Designing a minibinder for the UPF0235 protein DSOUD_2464

The starting design is an 85-residue helical minibinder that rests its third helix against loops and strands of the bacterial UPF0235 protein DSOUD_2464. All structures and outcomes here are computed, and none has been measured.

Target sequence: MAPWLHAAEGGVTIDLFVQPRASKNQIVGVQGDELKVRLTSPPVDGAANKLCGEYFAKLFGVAKGEVTLVAGERSRHKRLLVRGMTVDEVLRAVDIP

Starting binder: NKLEELFIELAKLQFKFSDKNYQKIKEEFLKKQGFSKKVLQLYNDIYDDFFEQYYDKNPEDAVPGAPDSKKVEKEFKEFIKKKLQ

Structure prediction before any mutation:
Amino acid sequence: MAPWLHAAEGGVTIDLFVQPRASKNQIVGVQGDELKVRLTSPPVDGAANKLCGEYFAKLFGVAKGEVTLVAGERSRHKRLLVRGMTVDEVLRAVDIP
Amino acid sequence: NKLEELFIELAKLQFKFSDKNYQKIKEEFLKKQGFSKKVLQLYNDIYDDFFEQYYDKNPEDAVPGAPDSKKVEKEFKEFIKKKLQ
Repeated sequence: MAPWLHAAEGGVTIDLFVQPRASKNQIVGVQGDELKVRLTSPPVDGAANKLCGEYFAKLFGVAKGEVTLVAGERSRHKRLLVRGMTVDEVLRAVDIP
Repeated sequence: NKLEELFIELAKLQFKFSDKNYQKIKEEFLKKQGFSKKVLQLYNDIYDDFFEQYYDKNPEDAVPGAPDSKKVEKEFKEFIKKKLQ
């Protein structure tokens, strides 16, 4: 069971806890009901939000426009909508250490 | 100690380019000083540990705003010194 991942119309939603200003972009595990991700960007001017979308689009092999931030623009607690993916496809793509 | 001085210089470099990941530049700096990629990994582990703790204690600095980057850099340098004692 993946508490951070939910089926949605046309794709999935992913609940994230983002640590900005990290040494590298990396999924580091599950924290509570959220997927914890480190991103290298500082927490200024939406840079973390943009990098977050780019990171997951590349991970899933989908166009950047298929990954939309739907909650948490100004929070470390974020929700992404990823179109064109199923729950099972996301689970296969996300390797939690 | 020589490792502490090295990590302080890496921190200065890191904060000069804080909106970018200069992993390659840091590796070349360490290679020039005669240190391996394993030393860079130790630095990165300390860096990640610091910011995880810092943002947990200062959550307002982890969201868009105008954080005091000089304050954070000073605190990180002190954290390096503590970790390497």

Along that helix, the binder's Asn44, Tyr47, Asp48, Phe51 and Tyr55 line the target loop from Pro20 to Ser23, while its Glu52 and Asp56 pair with the target's Lys36, Arg38 and Arg76. Further on, the binder's Ala62, Val63 and Pro64 meet the target loop from Arg74 to Arg76. Each candidate makes replacements in the current lead, the best binder so far, and is compared with it.

1. Could E52L+Y55V+D56E cost the binder some of its predicted grip? Yes, the modelled grip loosens sharply. In the current lead, Glu52 forms salt bridges with the target's Lys36 and Arg38, Tyr55 lies against its Pro20 and hydrogen-bonds to its Arg21, and Asp56 pairs with its Arg76. The candidate has no reliable placement on the target, and with three contact residues changed together, none can be singled out.

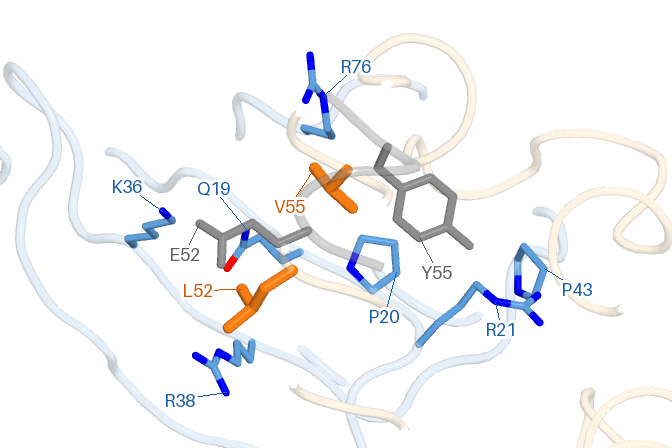
Y55V and E52L near the target's Pro20, Arg21, Lys36 and Arg38, with old side chains gray, new ones orange and target residues blue. Throughout, dashed lines are the polar contacts of just the one model drawn; the text follows the consensus of the predictions, so the two can differ.

2. Would N44L+D48N+V63P be a step backward? Yes, predicted binding worsens greatly. The binder's Asn44 and Asp48 sit against the target's Ser23, with Asp48 hydrogen-bonding to both its side chain and backbone. Val63, in the fourth helix, touches the target's Arg74 and Ser75. The candidate's position is uncertain; weaker bonds to the serine or a proline straining the helix could each contribute.

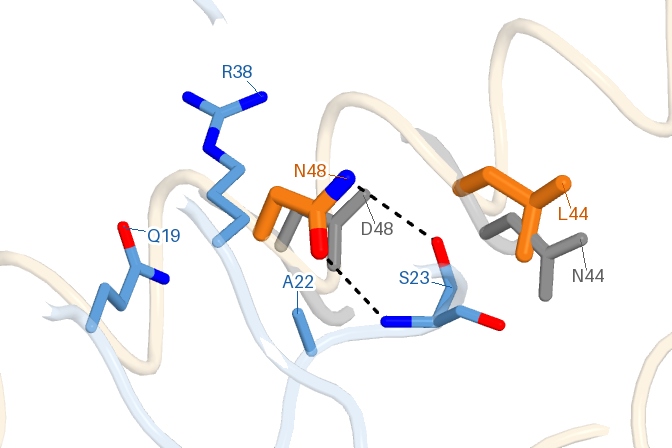
D48N and N44L beside the target's Ala22, Ser23 and Arg38.

3. If N44Y+D48N were adopted, would it be worth keeping? No, binding is expected to decline. Both binder positions face the target's Ser23, and the candidate finds no convincing fit. Asparagine is a weaker hydrogen-bond acceptor than aspartate, and tyrosine adds bulk. D48N is shared with the previous candidate, which makes it a suspect, though it has not been tried alone.

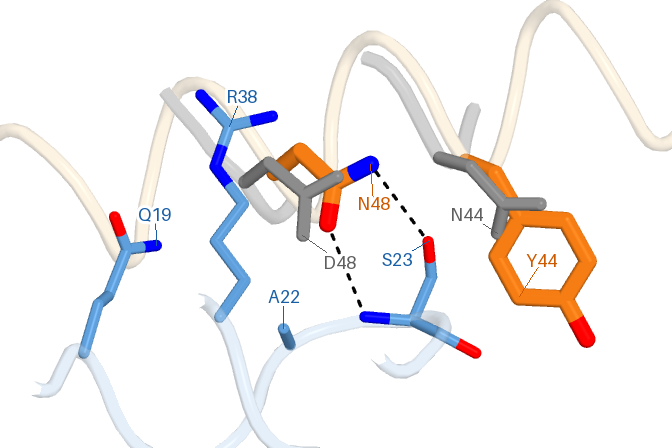
D48N and N44Y with the target's Gln19, Ser23 and Arg38.

4. Could F51L+E52K+P67V weaken the predicted grip? Yes, by a wide margin in the model. The binder's Phe51 rests on the target's Arg21, while Pro67, in a loop, makes no lasting contact. The new arrangement is unresolved, but lysine at 52 would present a positive charge to the target's Lys36 and Arg38. That repulsion is a plausible cause, as is losing the aromatic ring.

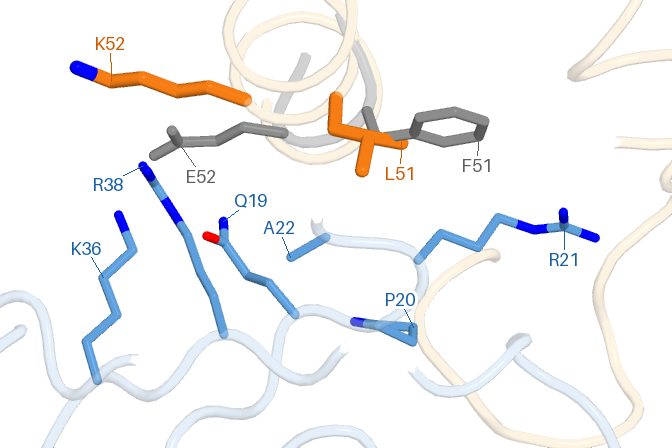
F51L and E52K near the target's Arg21, Lys36 and Arg38.

5. Would S18A set the binder back? No, the prediction is more like standing still. Ser18, in a binder loop, only grazes the target's Arg21 and Pro42, and alanine has no persistent contact. The hydroxyl apparently contributes little, and the starting design remains the current lead.

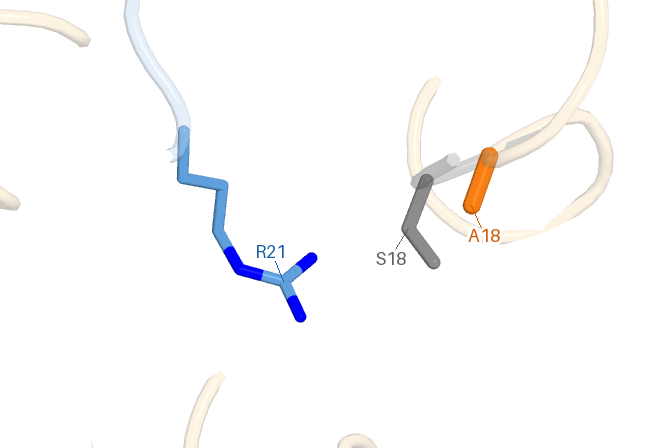
S18A and the target's Arg21.

6. Would E52K+Y55Q+P59N be worth adopting? No, computed binding falls steeply, and the candidate cannot be placed with confidence. Lysine again replaces the acid that pairs with the target's Lys36 and Arg38. The binder also gives up the Tyr55 ring lying on the target's Pro20 and Arg21, and the proline at 59 near its Arg76. Charge repulsion fits both lysine candidates, but neither isolates it.

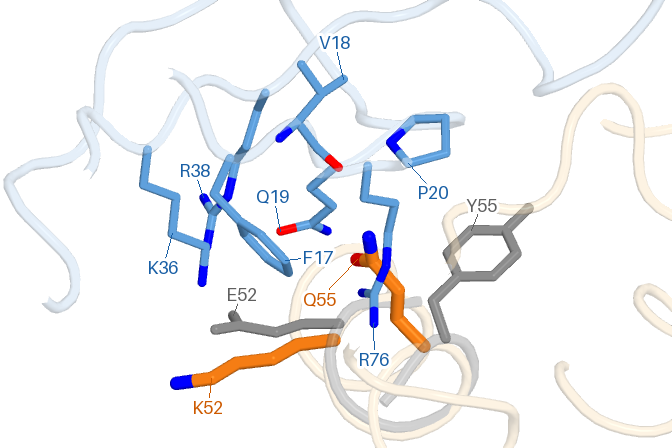
Y55Q and E52K laid onto the earlier design's pose, near the target's Gln19, Pro20, Lys36 and Arg38.

7. Could N44Q+E52D+A62V cost the binder some predicted grip? Yes, the model loses a great deal of it. Glutamine lengthens the side chain facing the target's Ser23, aspartate shortens the acid reaching its Lys36 and Arg38, and valine enlarges the residue against its Pro20 and Arg76. The chemistry changes little, so fit may be the problem, but there is no dependable structure to show where.

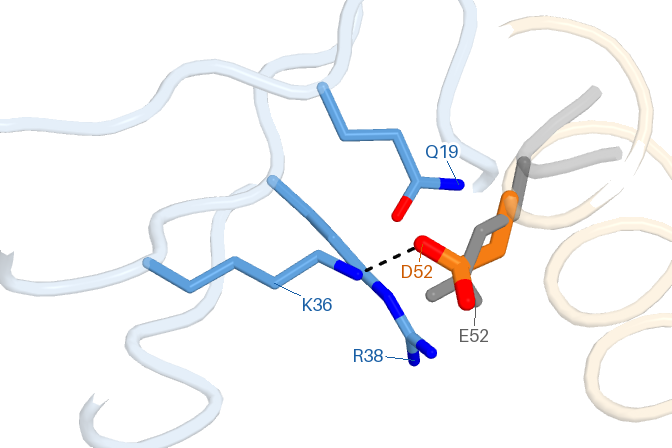
E52D with the target's Gln19, Lys36 and Arg38.

8. Would P59R be a step backward? Yes, predicted binding worsens. Pro59, in the binder's fourth helix, just brushes the target's Arg76, and the arginine version has no settled position. A second positive charge might repel Arg76, or the rigid proline may matter more for the binder's local shape than its light contact suggests.

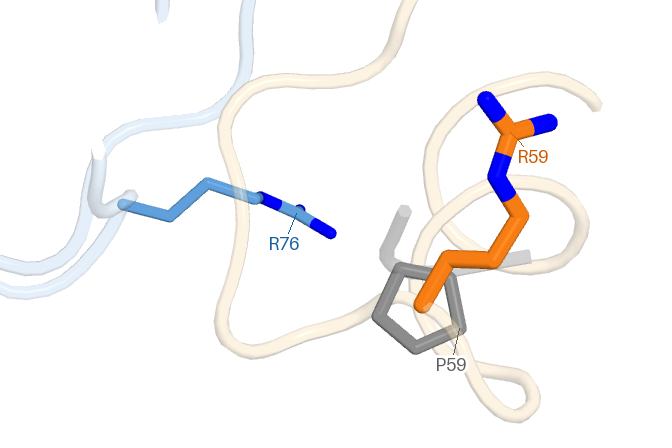
P59R beside the target's Arg76.

9. If A62V were adopted, would it be worth keeping? No, modelled binding declines. The binder's Ala62 tucks its methyl group against the target's Pro20 and Arg76. With valine the placement becomes doubtful, perhaps because a branched side chain needs more room and suits a helix less well. This replacement may also explain part of the loss in candidate 7.

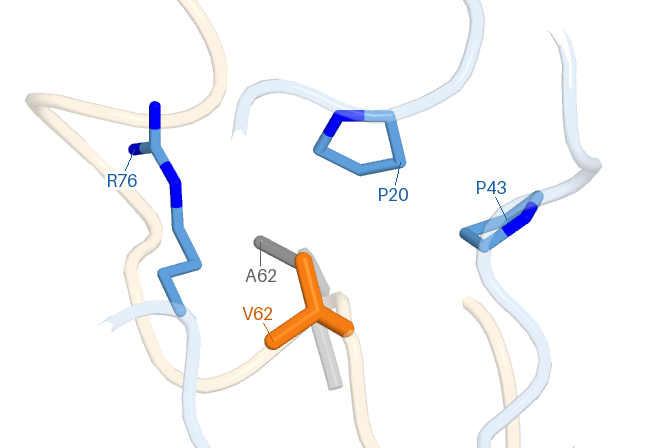
A62V among the target's Pro20, Pro43 and Arg76.

10. Could N44E+V63E loosen the predicted grip? No, the modelled grip stays about as before. Glu44 keeps the contact with the target's Ser23. Where Val63 lay against the target's Arg74 and Ser75, Glu63 only skims its Pro43 and Arg74. The binder's Gly65 gains a backbone hydrogen bond with that Pro43, while Tyr55 lets go of the target's Arg21. These shifts may cancel, and the current lead stands.

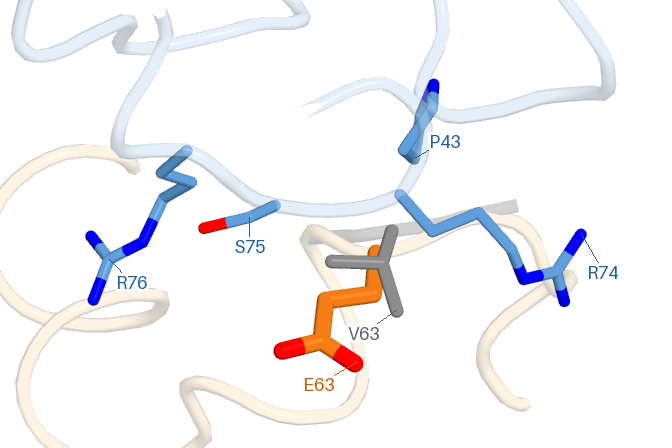
V63E near the target's Pro43, Arg74 and Ser75.

11. Would D19P+P59L+A62L set the binder back? Yes, binding is predicted to worsen, and no clear fit emerges. Asp19 is in a binder loop with no regular target contact. The other replacements remove the proline near the target's Arg76 and enlarge the alanine against its Pro20. Crowding at 62 would agree with the valine result, though any of the three could contribute.

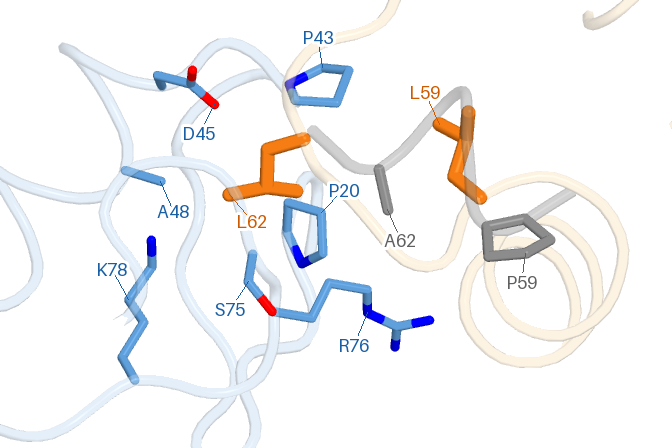
A62L and P59L near the target's Pro20, Pro43 and Arg76.

12. Would N21L+Y55D+P59Y be worth keeping? No, computed binding drops heavily. The binder's Asn21 has no stable contact to lose, but aspartate removes the Tyr55 ring from the target's Pro20 and Arg21, and tyrosine puts a large ring near its Arg76. The docking is too uncertain to assign a cause, although every candidate lacking Pro59 has fared worse.

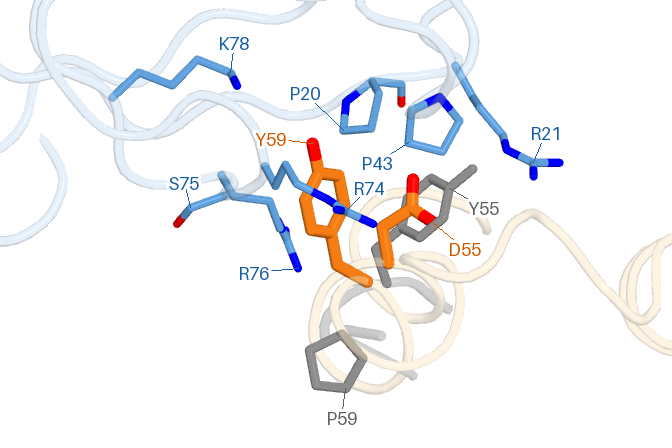
P59Y and Y55D with the target's Pro20, Arg21 and Arg76.

13. Could E52L cost the binder some of its predicted grip? No, the modelled grip tightens, and this becomes the current lead. Leucine gives up the salt bridges with the target's Lys36 and Arg38 and lies against Arg38 instead, whose long side chain offers some nonpolar surface. The binder's Asp56 also loses its pairing with the target's Arg76, and its Lys20 approaches the like-charged target Lys50, so the contacts do not readily explain the gain. Candidate 1 evidently suffered from its other replacements or from the combination.

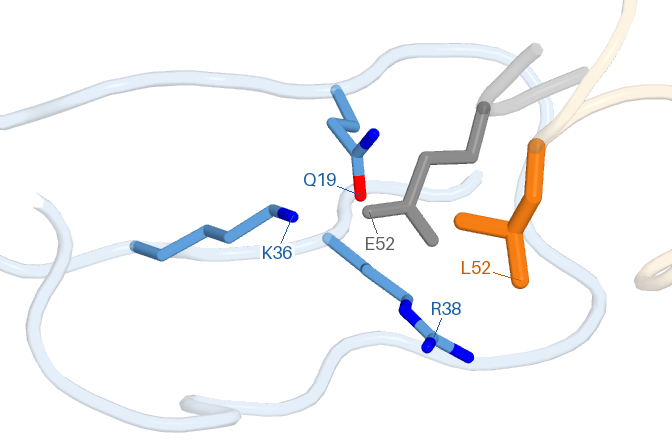
E52L beside the target's Gln19, Lys36 and Arg38.

14. Would P64D+S69E be a step backward? No, it is a predicted step forward, and both replacements are kept. Pro64, which in the current lead rests on the target's Val44 and Asp45, becomes an aspartate whose backbone hydrogen-bonds with that of the target's Pro43. In the fifth helix, Glu69 turns a faint touch on the target's Arg21 into a salt bridge. Elsewhere, the binder's Asp48 and Leu52 gain contact with the target's Gln19 and the two lysines separate, though Tyr47 and Tyr55 each lose an interaction with Arg21. The new charge pair may help, but the credit cannot be divided.

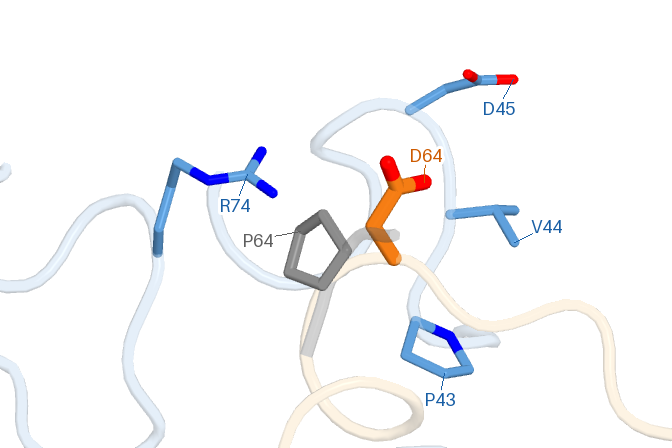
P64D near the target's Pro43, Val44 and Asp45.

15. If D19G+L52D+Y55N were adopted, would it be worth keeping? Yes, predicted binding improves, giving a new current lead. Asp52 restores the salt bridges with the target's Lys36 and Arg38. Tyr55 had spread over the target's Pro20, Arg21 and Pro43; the smaller Asn55 stays against Pro20 and hydrogen-bonds to its backbone and to the target's Gln19. The binder's Asp56 also bonds to Gln19, while its Asp48 and Gly65 lose backbone bonds and its Gly19 stays clear of the target. This polar network probably outweighs the lost packing. Aspartate at 52 also appeared in candidate 7, so its surroundings seem to matter.

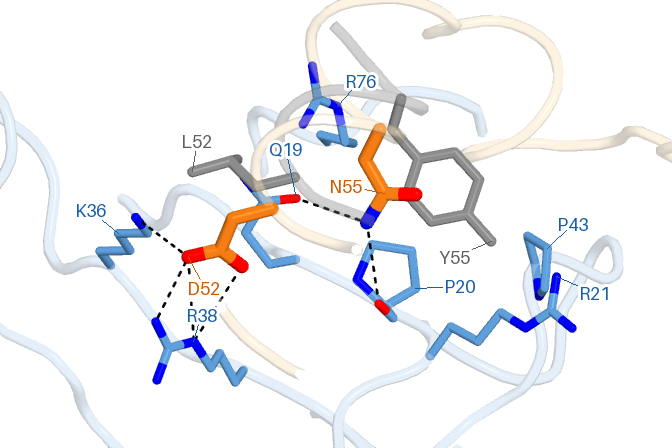
Y55N and L52D with the target's Gln19, Pro20, Lys36 and Arg38.

16. Could D52E+G65P weaken the predicted grip? Yes, the modelled grip loosens severely. Glu52 keeps the same salt bridges, and Pro65, like the loop glycine before it, makes only glancing contact around the target's Pro43. However, the binder's Asp56 loses its bond to the target's Gln19 and its Ala62 leaves the target's Pro20, while Tyr47 regains contact with the target's Arg21. A longer acid or a stiffer loop may shift the fit, but these modest changes do not fully explain so large a drop.

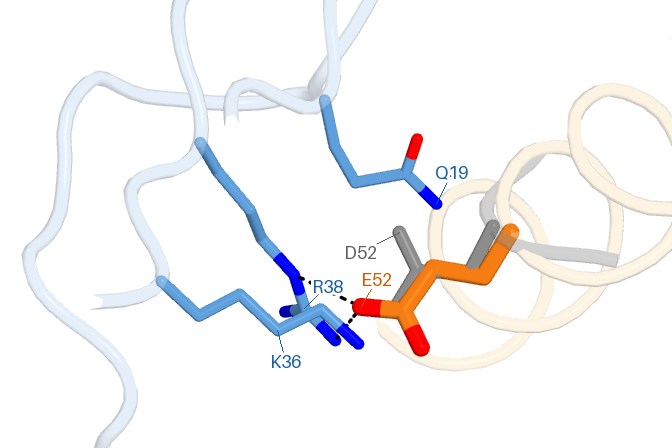
D52E beside the target's Gln19, Lys36 and Arg38.

17. Would Y22I+N44D+V63I be a step backward? No, the prediction is a step forward, and all three are carried on. Ile22, in the second helix, gives up the tyrosine's hydrogen bond to the backbone of the target's Ala22. Asp44 stays against the target's Ser23, and Ile63 extends valine's contact with the target's Arg74 to Ser75. The binder's Gly65 recovers its backbone bond with the target's Pro43. Fuller packing and an extra acid near a basic surface may both help, though neither is tested separately.

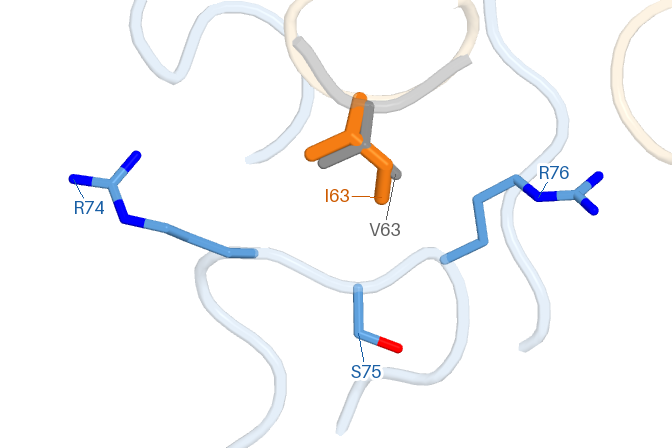
V63I against the target's Arg74, Ser75 and Arg76.

Candidate 17 is the best overall, with a confidently modelled interface and predicted binding far better than at the start. Relative to the starting design, it carries D19G+Y22I+N44D+E52D+Y55N+V63I+P64D+S69E.

Final binder: NKLEELFIELAKLQFKFSGKNIQKIKEEFLKKQGFSKKVLQLYDDIYDDFFDQYNDKNPEDAIDGAPDEKKVEKEFKEFIKKKLQ

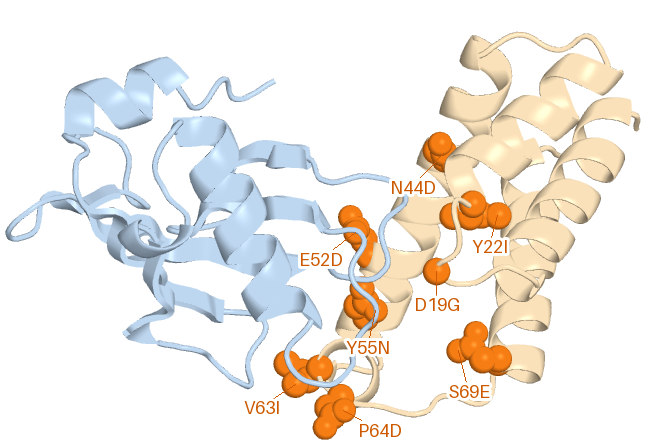
The whole final complex, with the target pale blue, the binder pale orange and side chains that differ from the start as orange spheres.

The predictions favor a binder that meets this target's positive charges with acids: Asp52 for the target's Lys36 and Arg38, Asp56 for its Arg76, and Glu69 for its Arg21. Charge is not the only option at 52, since leucine outperforms the original glutamate. The target's loop from Gln19 to Ser23 takes hydrogen bonds from the binder's Tyr47, Asp48 and Asn55, with aromatic packing from Tyr47 and Phe51 and an acid tolerated at 44. Beyond the third helix, the favored binder keeps proline at 59, a small alanine at 62, a nonpolar isoleucine at 63 against the target's Arg74 and Ser75, and glycine at 65, whose backbone can bond to the target's Pro43.

The clearest things to avoid in the binder are arginine at 59 and valine at 62, each of which lowers predicted binding alone. Lysine at 52, asparagine at 48, proline at 63 or 65, and valine, glutamine or aspartate at 55 appear only in losing combinations, so the predictions count against them with less certainty.